The target is a TlpA family protein disulfide reductase from Xanthomonadales bacterium, or possibly one domain of it.

Target sequence: MKNNILGILLILFIASCNKESNQNEPVKANEPAAVATEQKLKDESFDFVYQDINDKEVKLSDYKGKYVIVNFWATWCKPCRKEIPDFVRFKETYKDKVEILGIDYEDTDLEIVQNFVNDLNINYPILRTDVYAPTDFENANTKGLPTTLVFNPDGEQIDKRVGPVHYEDLVEILGF

Starting minibinder sequence: DITDEEDKEYMEIFLTIVKLDPAQVKQEGILDELKEKIKNVKDEKRKERLQELFERRVEQLKQ

A model of the two together, with the target as the first chain:
């Protein structure tokens, strides 16, 4: 009678051990990466990562503590060309409080973009895109150019404008 | 606030090209319609750019 009804209770005890082996089991390589990405998106502000035209990595989260103006544009876009001088002046005036990130949404030679930047004296990072593999962020914000987003110092989007934006509009949006 | 009609035309054609998928490339009517839109672009530099983009995109999707 060494393994009577107590043996059955030990089986239930073994079931308790079973929970330890599965609950702490590492996830498959694909699952952990996917789960971590989803949790990060749910628990934190939106973020993006780009390479600029000088091959420097730029993230929205790098600018926490500043207002960030994100401007979707292209070198061929006439209203974009008209608004850029106002962005240059706004950045110069408010550079301690503001960053501007210009997302160049086109497929053209880097030299053409660099010449455009030099010709307009653009004083803020210009970010490259792959228009053949657009992100959801790009798809949502390139139905018309220019498109301008404003993020507060906490990285939260507080405004979106489709069409040209002037200096005074930026002052009003940011509350300066 | 409104963009130039030519800029809207360019953006529309550009987005149509880059959003082509493999199934659409096999549909001759879709490609022919897009070719006609590109052909009707008045600015020669823009037309040439869109034609180059179209040809490159179609080639990518047939791979």
């Amino acid at each position: 009678m060494k393994n009577n009804i107590l043996g059955i209770l030990l089986i239930l005890f073994i079931a308790s051990c079973n929970k330890e082996s599965n609950q702490n089991e590492p996830v498959k390589a694909n699952e952990p990466a996917a789960v971590a990405t989803e949790q990060k998106l749910k628990d934190e502000s939106f973020d993006f990562v780009y390479q600029d035209i000088n091959d420097k990595e730029v993230k929205l989260s790098d600018y926490k503590g500043k207002y960030v103006i994100v401007n979707f544009w292209a070198t061929w876009c006439k209203p974009c060309r008209k608004e850029i001088p106002d962005f240059v002046r706004f950045k110069e005036t408010y550079k301690d409080k503001v960053e501007i990130l210009g997302i160049d949404y086109e497929d053209t030679d880097l030299e053409i973009v660099q010449n455009f930047v030099n010709d307009l004296n653009i004083n803020y990072p210009i970010l490259r895109t792959d228009v053949y593999a657009p992100t959801d962020f790009e798809n949502a914000n390139t139905k018309g150019l220019p498109t301008t987003l404003v993020f507060n110092p906490d990285g939260e989007q507080i405004d979106k404008r489709v069409g040209p934006v002037h200096y005074e509009d930026l002052v009003e949006i940011l509350g300066f | 606030d409104i963009t130039d009609e030519e800029d809207k035309e360019y953006m529309e054609i550009f987005l149509t090209i880059v959003k082509l998928d493999p199934a659409q490339v096999k549909q001759e009517g879709i490609l022919d319609e897009l070719k006609e839109k590109i052909k009707n672009v008045k600015d020669e530099k823009r037309k040439e750019r869109l034609q180059e983009l179209f040809e490159r995109r179609v080639e990518q999707l047939k791979q």

All structures and effects described here are computed, and none is measured by experiment.

## Variant 1: position 57

Swapping R57->K in helix 4 of the binder has a large positive predicted effect. The arginine rests against target Y132, whereas the lysine hydrogen-bonds to its backbone. The pose also shifts: in binder helix 1, M11 trades target T142 for G144, F14 reaches target W76 and L15 reaches target Y105. Binder V18 and L53 lose target Y132 and D107, respectively. The benefit may owe as much to this reseating as to the new bond. The variant becomes the parent, the best design so far, on which further swaps are made.

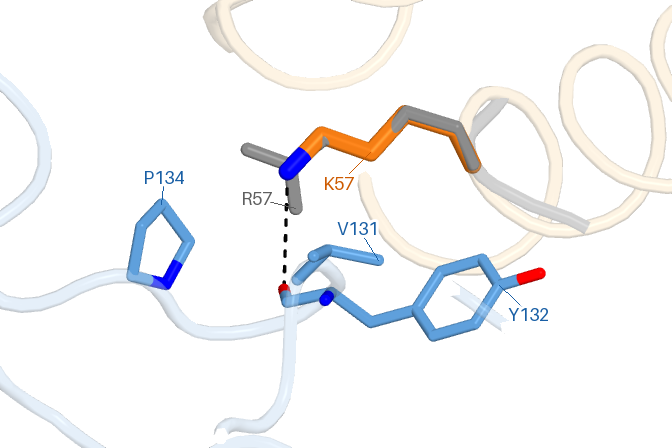
R57->K near target V131, Y132 and P134, with the old binder laid onto the new pose, the old side chain gray, the new one orange and target residues blue. In every panel, a dashed line is a polar contact in that particular model; the text counts only contacts that most of the models share.

## Variant 2: positions 56 and 57

For R56->I with K57->Y, the predicted effect is strongly negative. In the parent, binder R56 lies against target Y132 and K57 bonds to its backbone. The variant cannot be placed reliably, so its contacts are unknown. Long, flexible, charged side chains may suit this edge better, but the swaps cannot be separated.

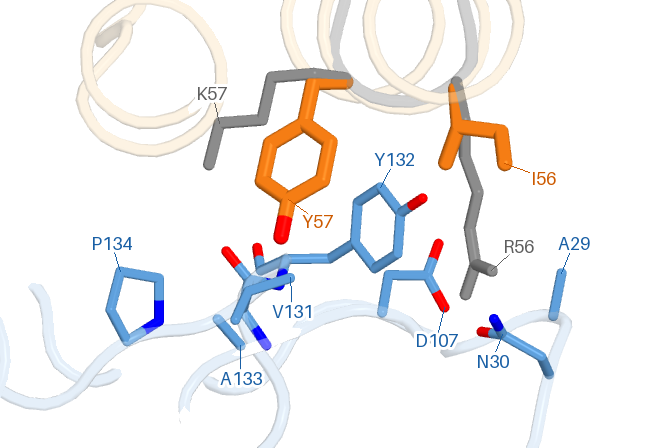
R56->I and K57->Y overlaid on the parent's pose, near target D107, V131 and Y132.

## Variant 3: positions 34 and 56

L34->F and R56->L together have a large negative predicted effect. Binder L34, in helix 3, has no regular contact with the target, while R56 meets target Y132. No dependable pose emerges. Losing the arginine is a plausible cause, although a bulkier residue at 34 could also disturb the binder's fold.

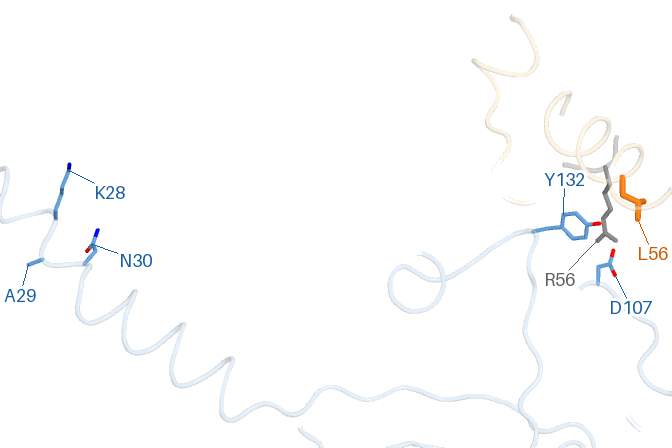
R56->L near target D107 and Y132.

## Variant 4: positions 33 and 53

The predicted effect of E33->S with L53->E is sharply negative. Binder E33 has no lasting target contact, but L53 in helix 4 sits against target Y132. The variant's placement is uncertain. A glutamate at 53 would replace a nonpolar contact and bring negative charge near target D107, which may explain the loss.

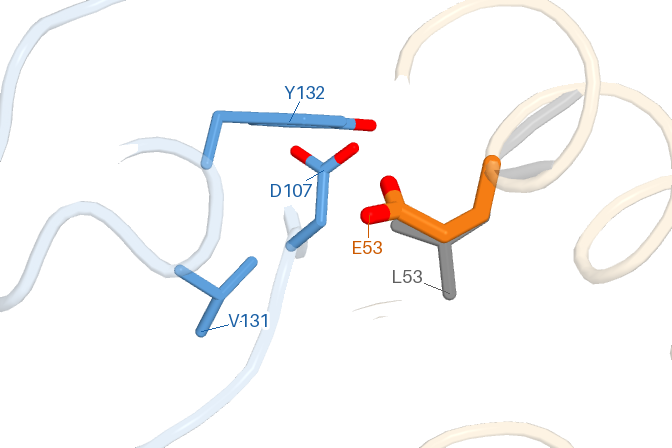
L53->E overlaid on the parent's pose, near target D107, V131 and Y132.

## Variant 5: positions 14 and 46

With F14->H and R46->K, the predicted effect is markedly negative. Binder F14 nestles among target W76, Y105, E106 and V131, and R46 in helix 4 hydrogen-bonds to the target W76 backbone. The variant finds no reliable position. A smaller, more polar ring probably serves this largely hydrophobic patch poorly, though the lysine may contribute.

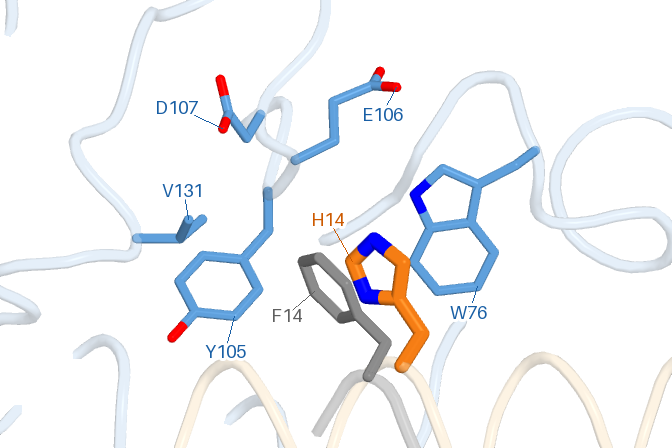
F14->H among target W76, Y105, E106 and V131.

## Variant 6: positions 14 and 15

Pairing F14->I with L15->E gives a large negative predicted effect. Besides giving up the ring at 14, the binder loses a leucine that touches target Y105, T142 and G144. No trustworthy pose is available, but a branched isoleucine may underfill the space, and burying a glutamate would be costly. The parent stays.

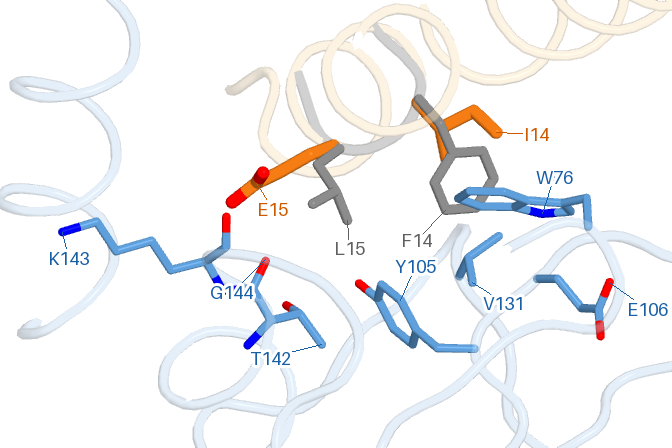
F14->I and L15->E overlaid on the parent's pose, near target W76, Y105, T142 and G144.

## Variant 7: positions 14 and 24

F14->Y with Q24->T has a negative predicted effect. The tyrosine keeps target W76 and E106 and hydrogen-bonds to the D107 backbone, but gives up Y105 and V131. Binder L15 also loses target T142. Position 24, in helix 2, makes no consistent contact either way, suggesting that the added hydroxyl does not repay the lost hydrophobic packing.

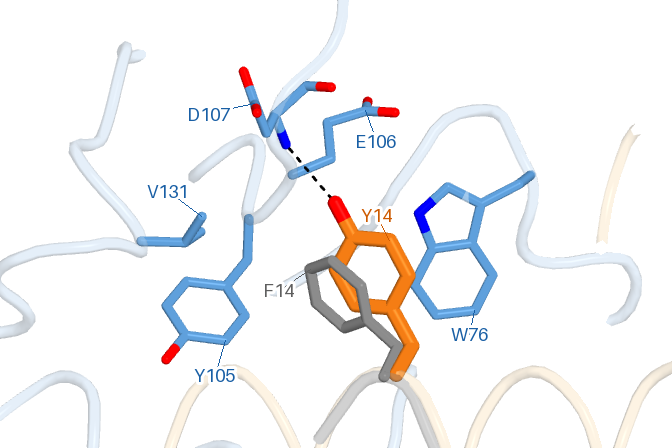
F14->Y among target W76, Y105, E106, D107 and V131.

## Variant 8: positions 11 and 15

For M11->Q with L15->F, the predicted effect is negative. Binder Q11 retains target W76 and L145 and adds a bond to the L145 backbone, but loses G144. Binder F15 keeps target Y105 and T142 while trading G144 for L145. Elsewhere, binder V18 leaves target Y105, K19 leaves target T142, and R46 approaches the like-charged target R81. The new polarity and bulk may unsettle helix 1.

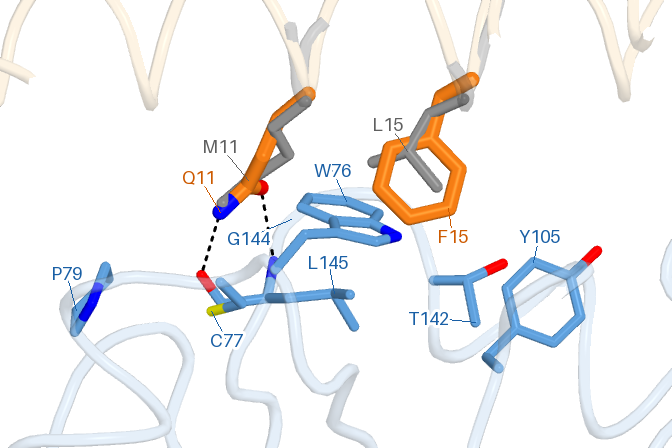
M11->Q and L15->F near target W76, Y105, T142, G144 and L145.

## Variant 9: position 33

E33->A is predicted to be neutral. Neither side chain at this helix 3 position engages the target consistently, so the binder's glutamate appears dispensable. The swap is not kept.

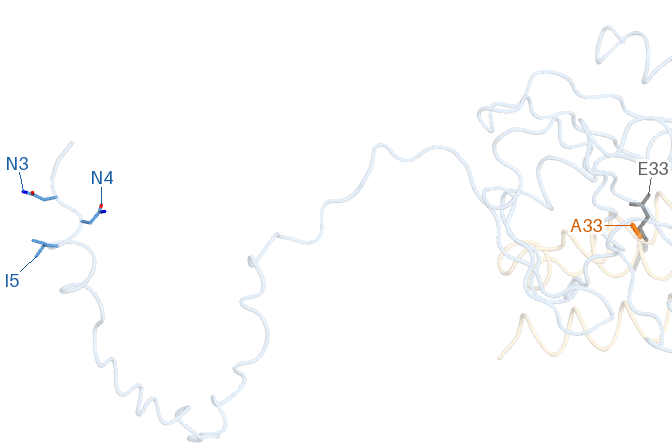
E33->A with target N3, N4 and I5.

## Variant 10: positions 2 and 46

I2->L and R46->L leave the prediction essentially unchanged. Binder residue 2, in a loop, bonds to target K78 through its own backbone, which either side chain allows. Binder L46 loses the bond to target W76. Binder D1 gains a salt bridge with target R81 and D7 touches target C77, while V18 loses target V131 and K19 loses target T142. These changes may cancel, and the parent is retained.

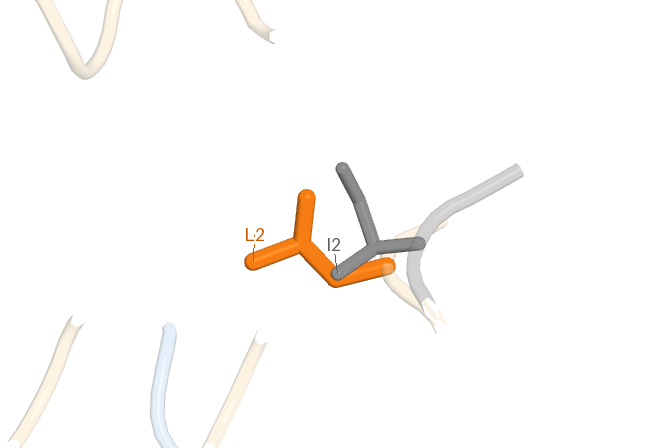
I2->L, with no target residue close enough to be drawn.

## Variant 11: positions 33 and 56

Combining E33->V with R56->L has a strongly negative predicted effect. Binder residue 33 still has no regular partner, L56 still touches target Y132, and binder R49 even gains a hydrogen bond to target T108. The contacts do not explain the result. Since position 33 tolerates alanine, suspicion falls on 56, although valine could itself weaken helix 3.

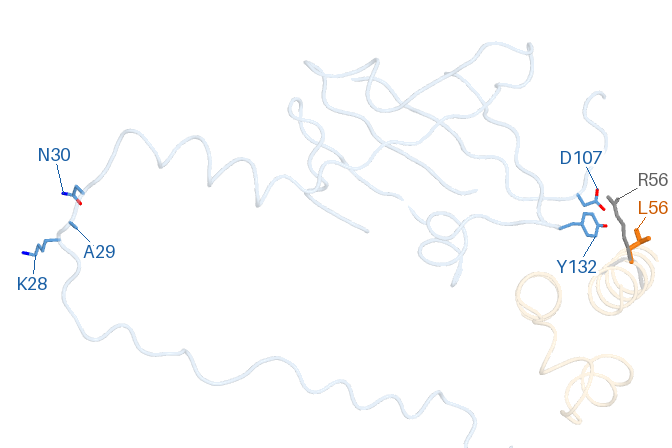
R56->L beside target D107 and Y132.

## Variant 12: positions 24 and 56

The predicted effect of Q24->L with R56->S is large and negative. Binder residue 24 stays out of contact, and serine keeps the contact with target Y132, so again the contacts offer no explanation. Every variant lacking R56 fares much worse, always with a second swap. One inference is that its positive charge matters near the acidic target D107.

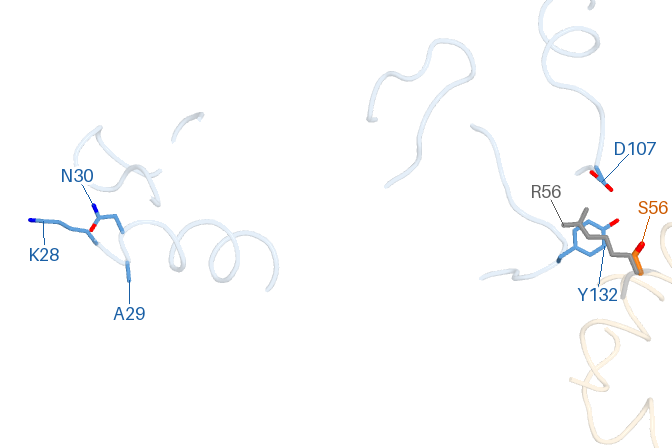
R56->S near target D107 and Y132.

## Variant 13: position 46

On its own, R46->K has a negative predicted effect. The lysine does not keep the arginine's bond to the target W76 backbone, and binder D7 loses its bond to the target K78 backbone. Variant 10 also loses the W76 bond without a net cost, so the disturbance at D7 may be the more important change.

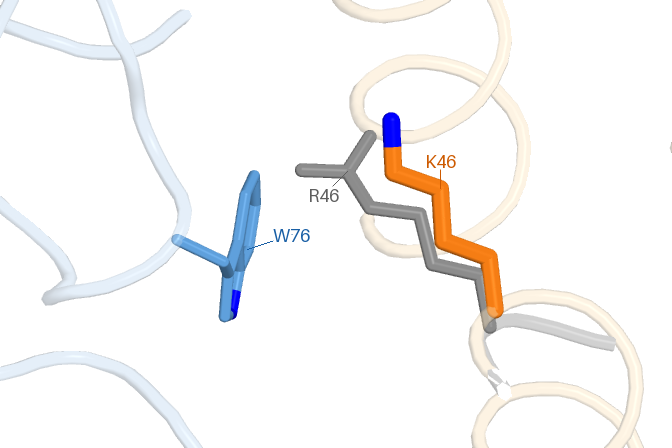
R46->K near target W76.

## Variant 14: positions 7 and 49

For D7->N with R49->K, the predicted effect is positive. In helix 1, binder N7 keeps the aspartate's contact and backbone bond with target K78 and adds a bond to the W76 backbone, as binder R46 loses its own. An amide can donate hydrogen bonds as well as accept them, which suits exposed backbone. In helix 4, R49 has no steady partner, but K49 lies against target D107, forming a salt bridge and a bond to its backbone. Either swap could account for the gain, and both enter the new parent.

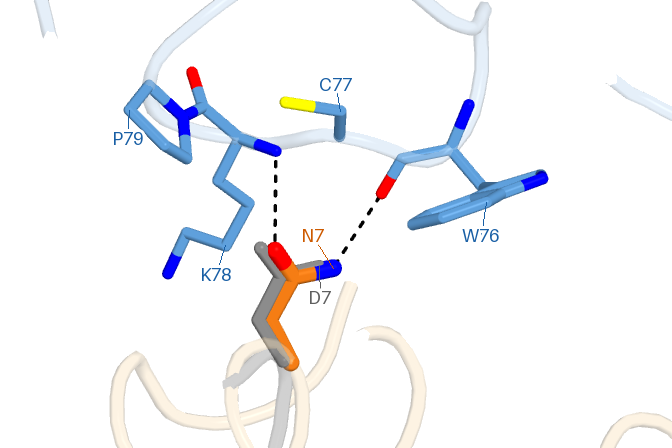
D7->N beside target W76, C77, K78 and P79.

## Variant 15: positions 11 and 15

M11->V with L15->Y has a strongly negative predicted effect. In the parent, binder M11 reaches target W76, C77 and L145, and L15 meets target Y105, T142 and G144. The variant's pose is unresolved. Valine may be too short and tyrosine too bulky, consistent with the setback when position 15 carries phenylalanine.

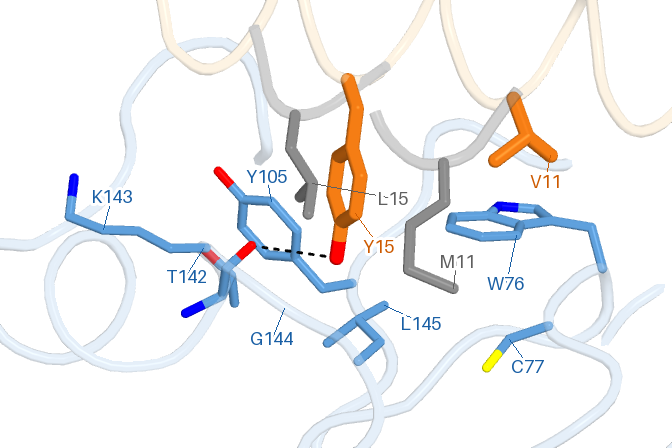
M11->V and L15->Y near target W76, C77, Y105, G144 and L145.

## Variant 16: positions 27 and 53

Together, Q27->N and L53->M have a positive predicted effect. Binder loop residue 27 has no regular target contact before or after. Methionine keeps the leucine's contact with target Y132 and also reaches D107. Its longer, flexible chain is the likelier source of the gain, though it is not tested alone. Both swaps are carried forward.

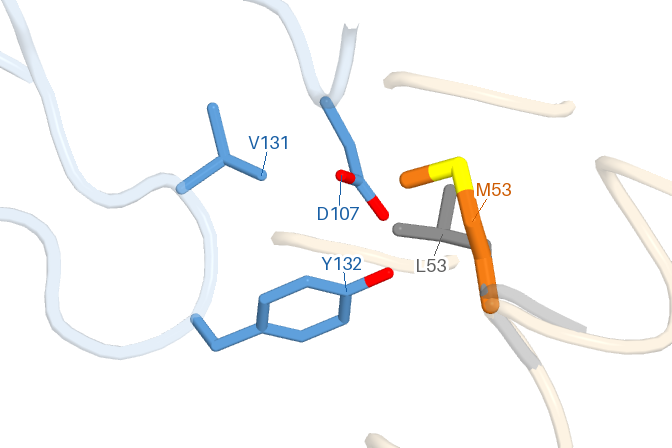
L53->M near target D107, V131 and Y132.

## Variant 17: positions 2 and 53

With I2->V and M53->H, the predicted effect is negative. Binder V2 keeps the backbone bond to target K78 but no longer packs against it. Binder H53 still touches target D107 and replaces packing against Y132 with a hydrogen bond. Binder D1 gains a salt bridge to target R81 and K57 bonds to the target Y132 backbone, but F14 loses target E106, and K49 loses its packing and backbone bond with target D107. The new polar contacts apparently do not compensate.

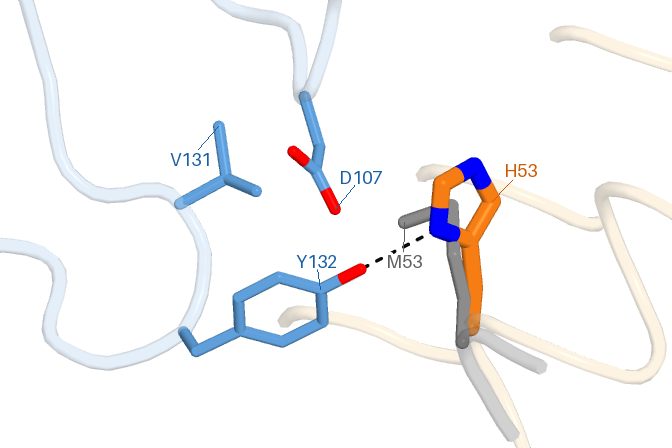
M53->H near target D107, V131 and Y132.

## The resulting design

Variant 16 is the best overall, carrying D7->N, Q27->N, R49->K, L53->M and R57->K. Its interface is modelled with confidence, and the predicted effect relative to the start is large and positive.

Final sequence: DITDEENKEYMEIFLTIVKLDPAQVKNEGILDELKEKIKNVKDEKRKEKLQEMFERKVEQLKQ

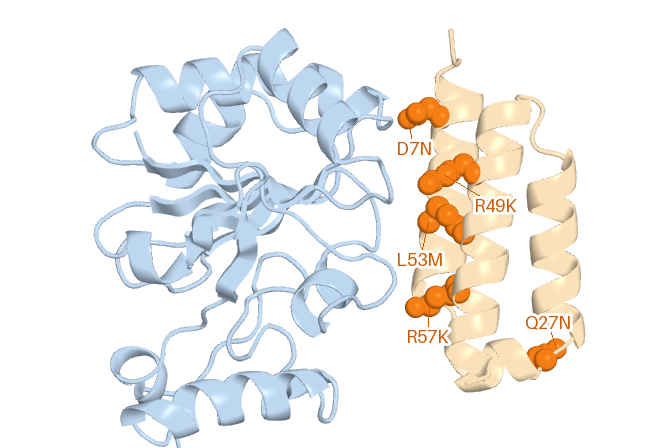
The final complex, with the target pale blue, the binder pale orange and side chains that differ from the start as orange spheres.

## What the target wants

The predictions favor a hydrophobic face on binder helix 1. F14 sits among target W76, Y105, E106 and V131, flanked by flexible M11 toward W76 and L145 and medium-sized L15 toward Y105 and G144, with Y10 and V18 extending the patch. Polar groups secure its ends: N7 bonds to the target W76 and K78 backbone, binder I2 and D4 engage target K78, and K19 bonds to target N139 and T142.

On helix 4, the predictions favor long side chains around target D107 and Y132: lysine at 49 for the acid, methionine at 53 to span both, and arginine at 56, with Q60 bonding to the Y132 backbone. Lysine is preferred at 57, although its own bond does not persist in the final model.

The predictions disfavor polar or shorter residues at 11, replacing F14, aromatic or acidic residues at 15, glutamate or histidine at 53, and removing R56. These cautions all rest on paired swaps, so they remain inferences. Across several variants, an extra hydrogen bond does not appear to make up for lost packing.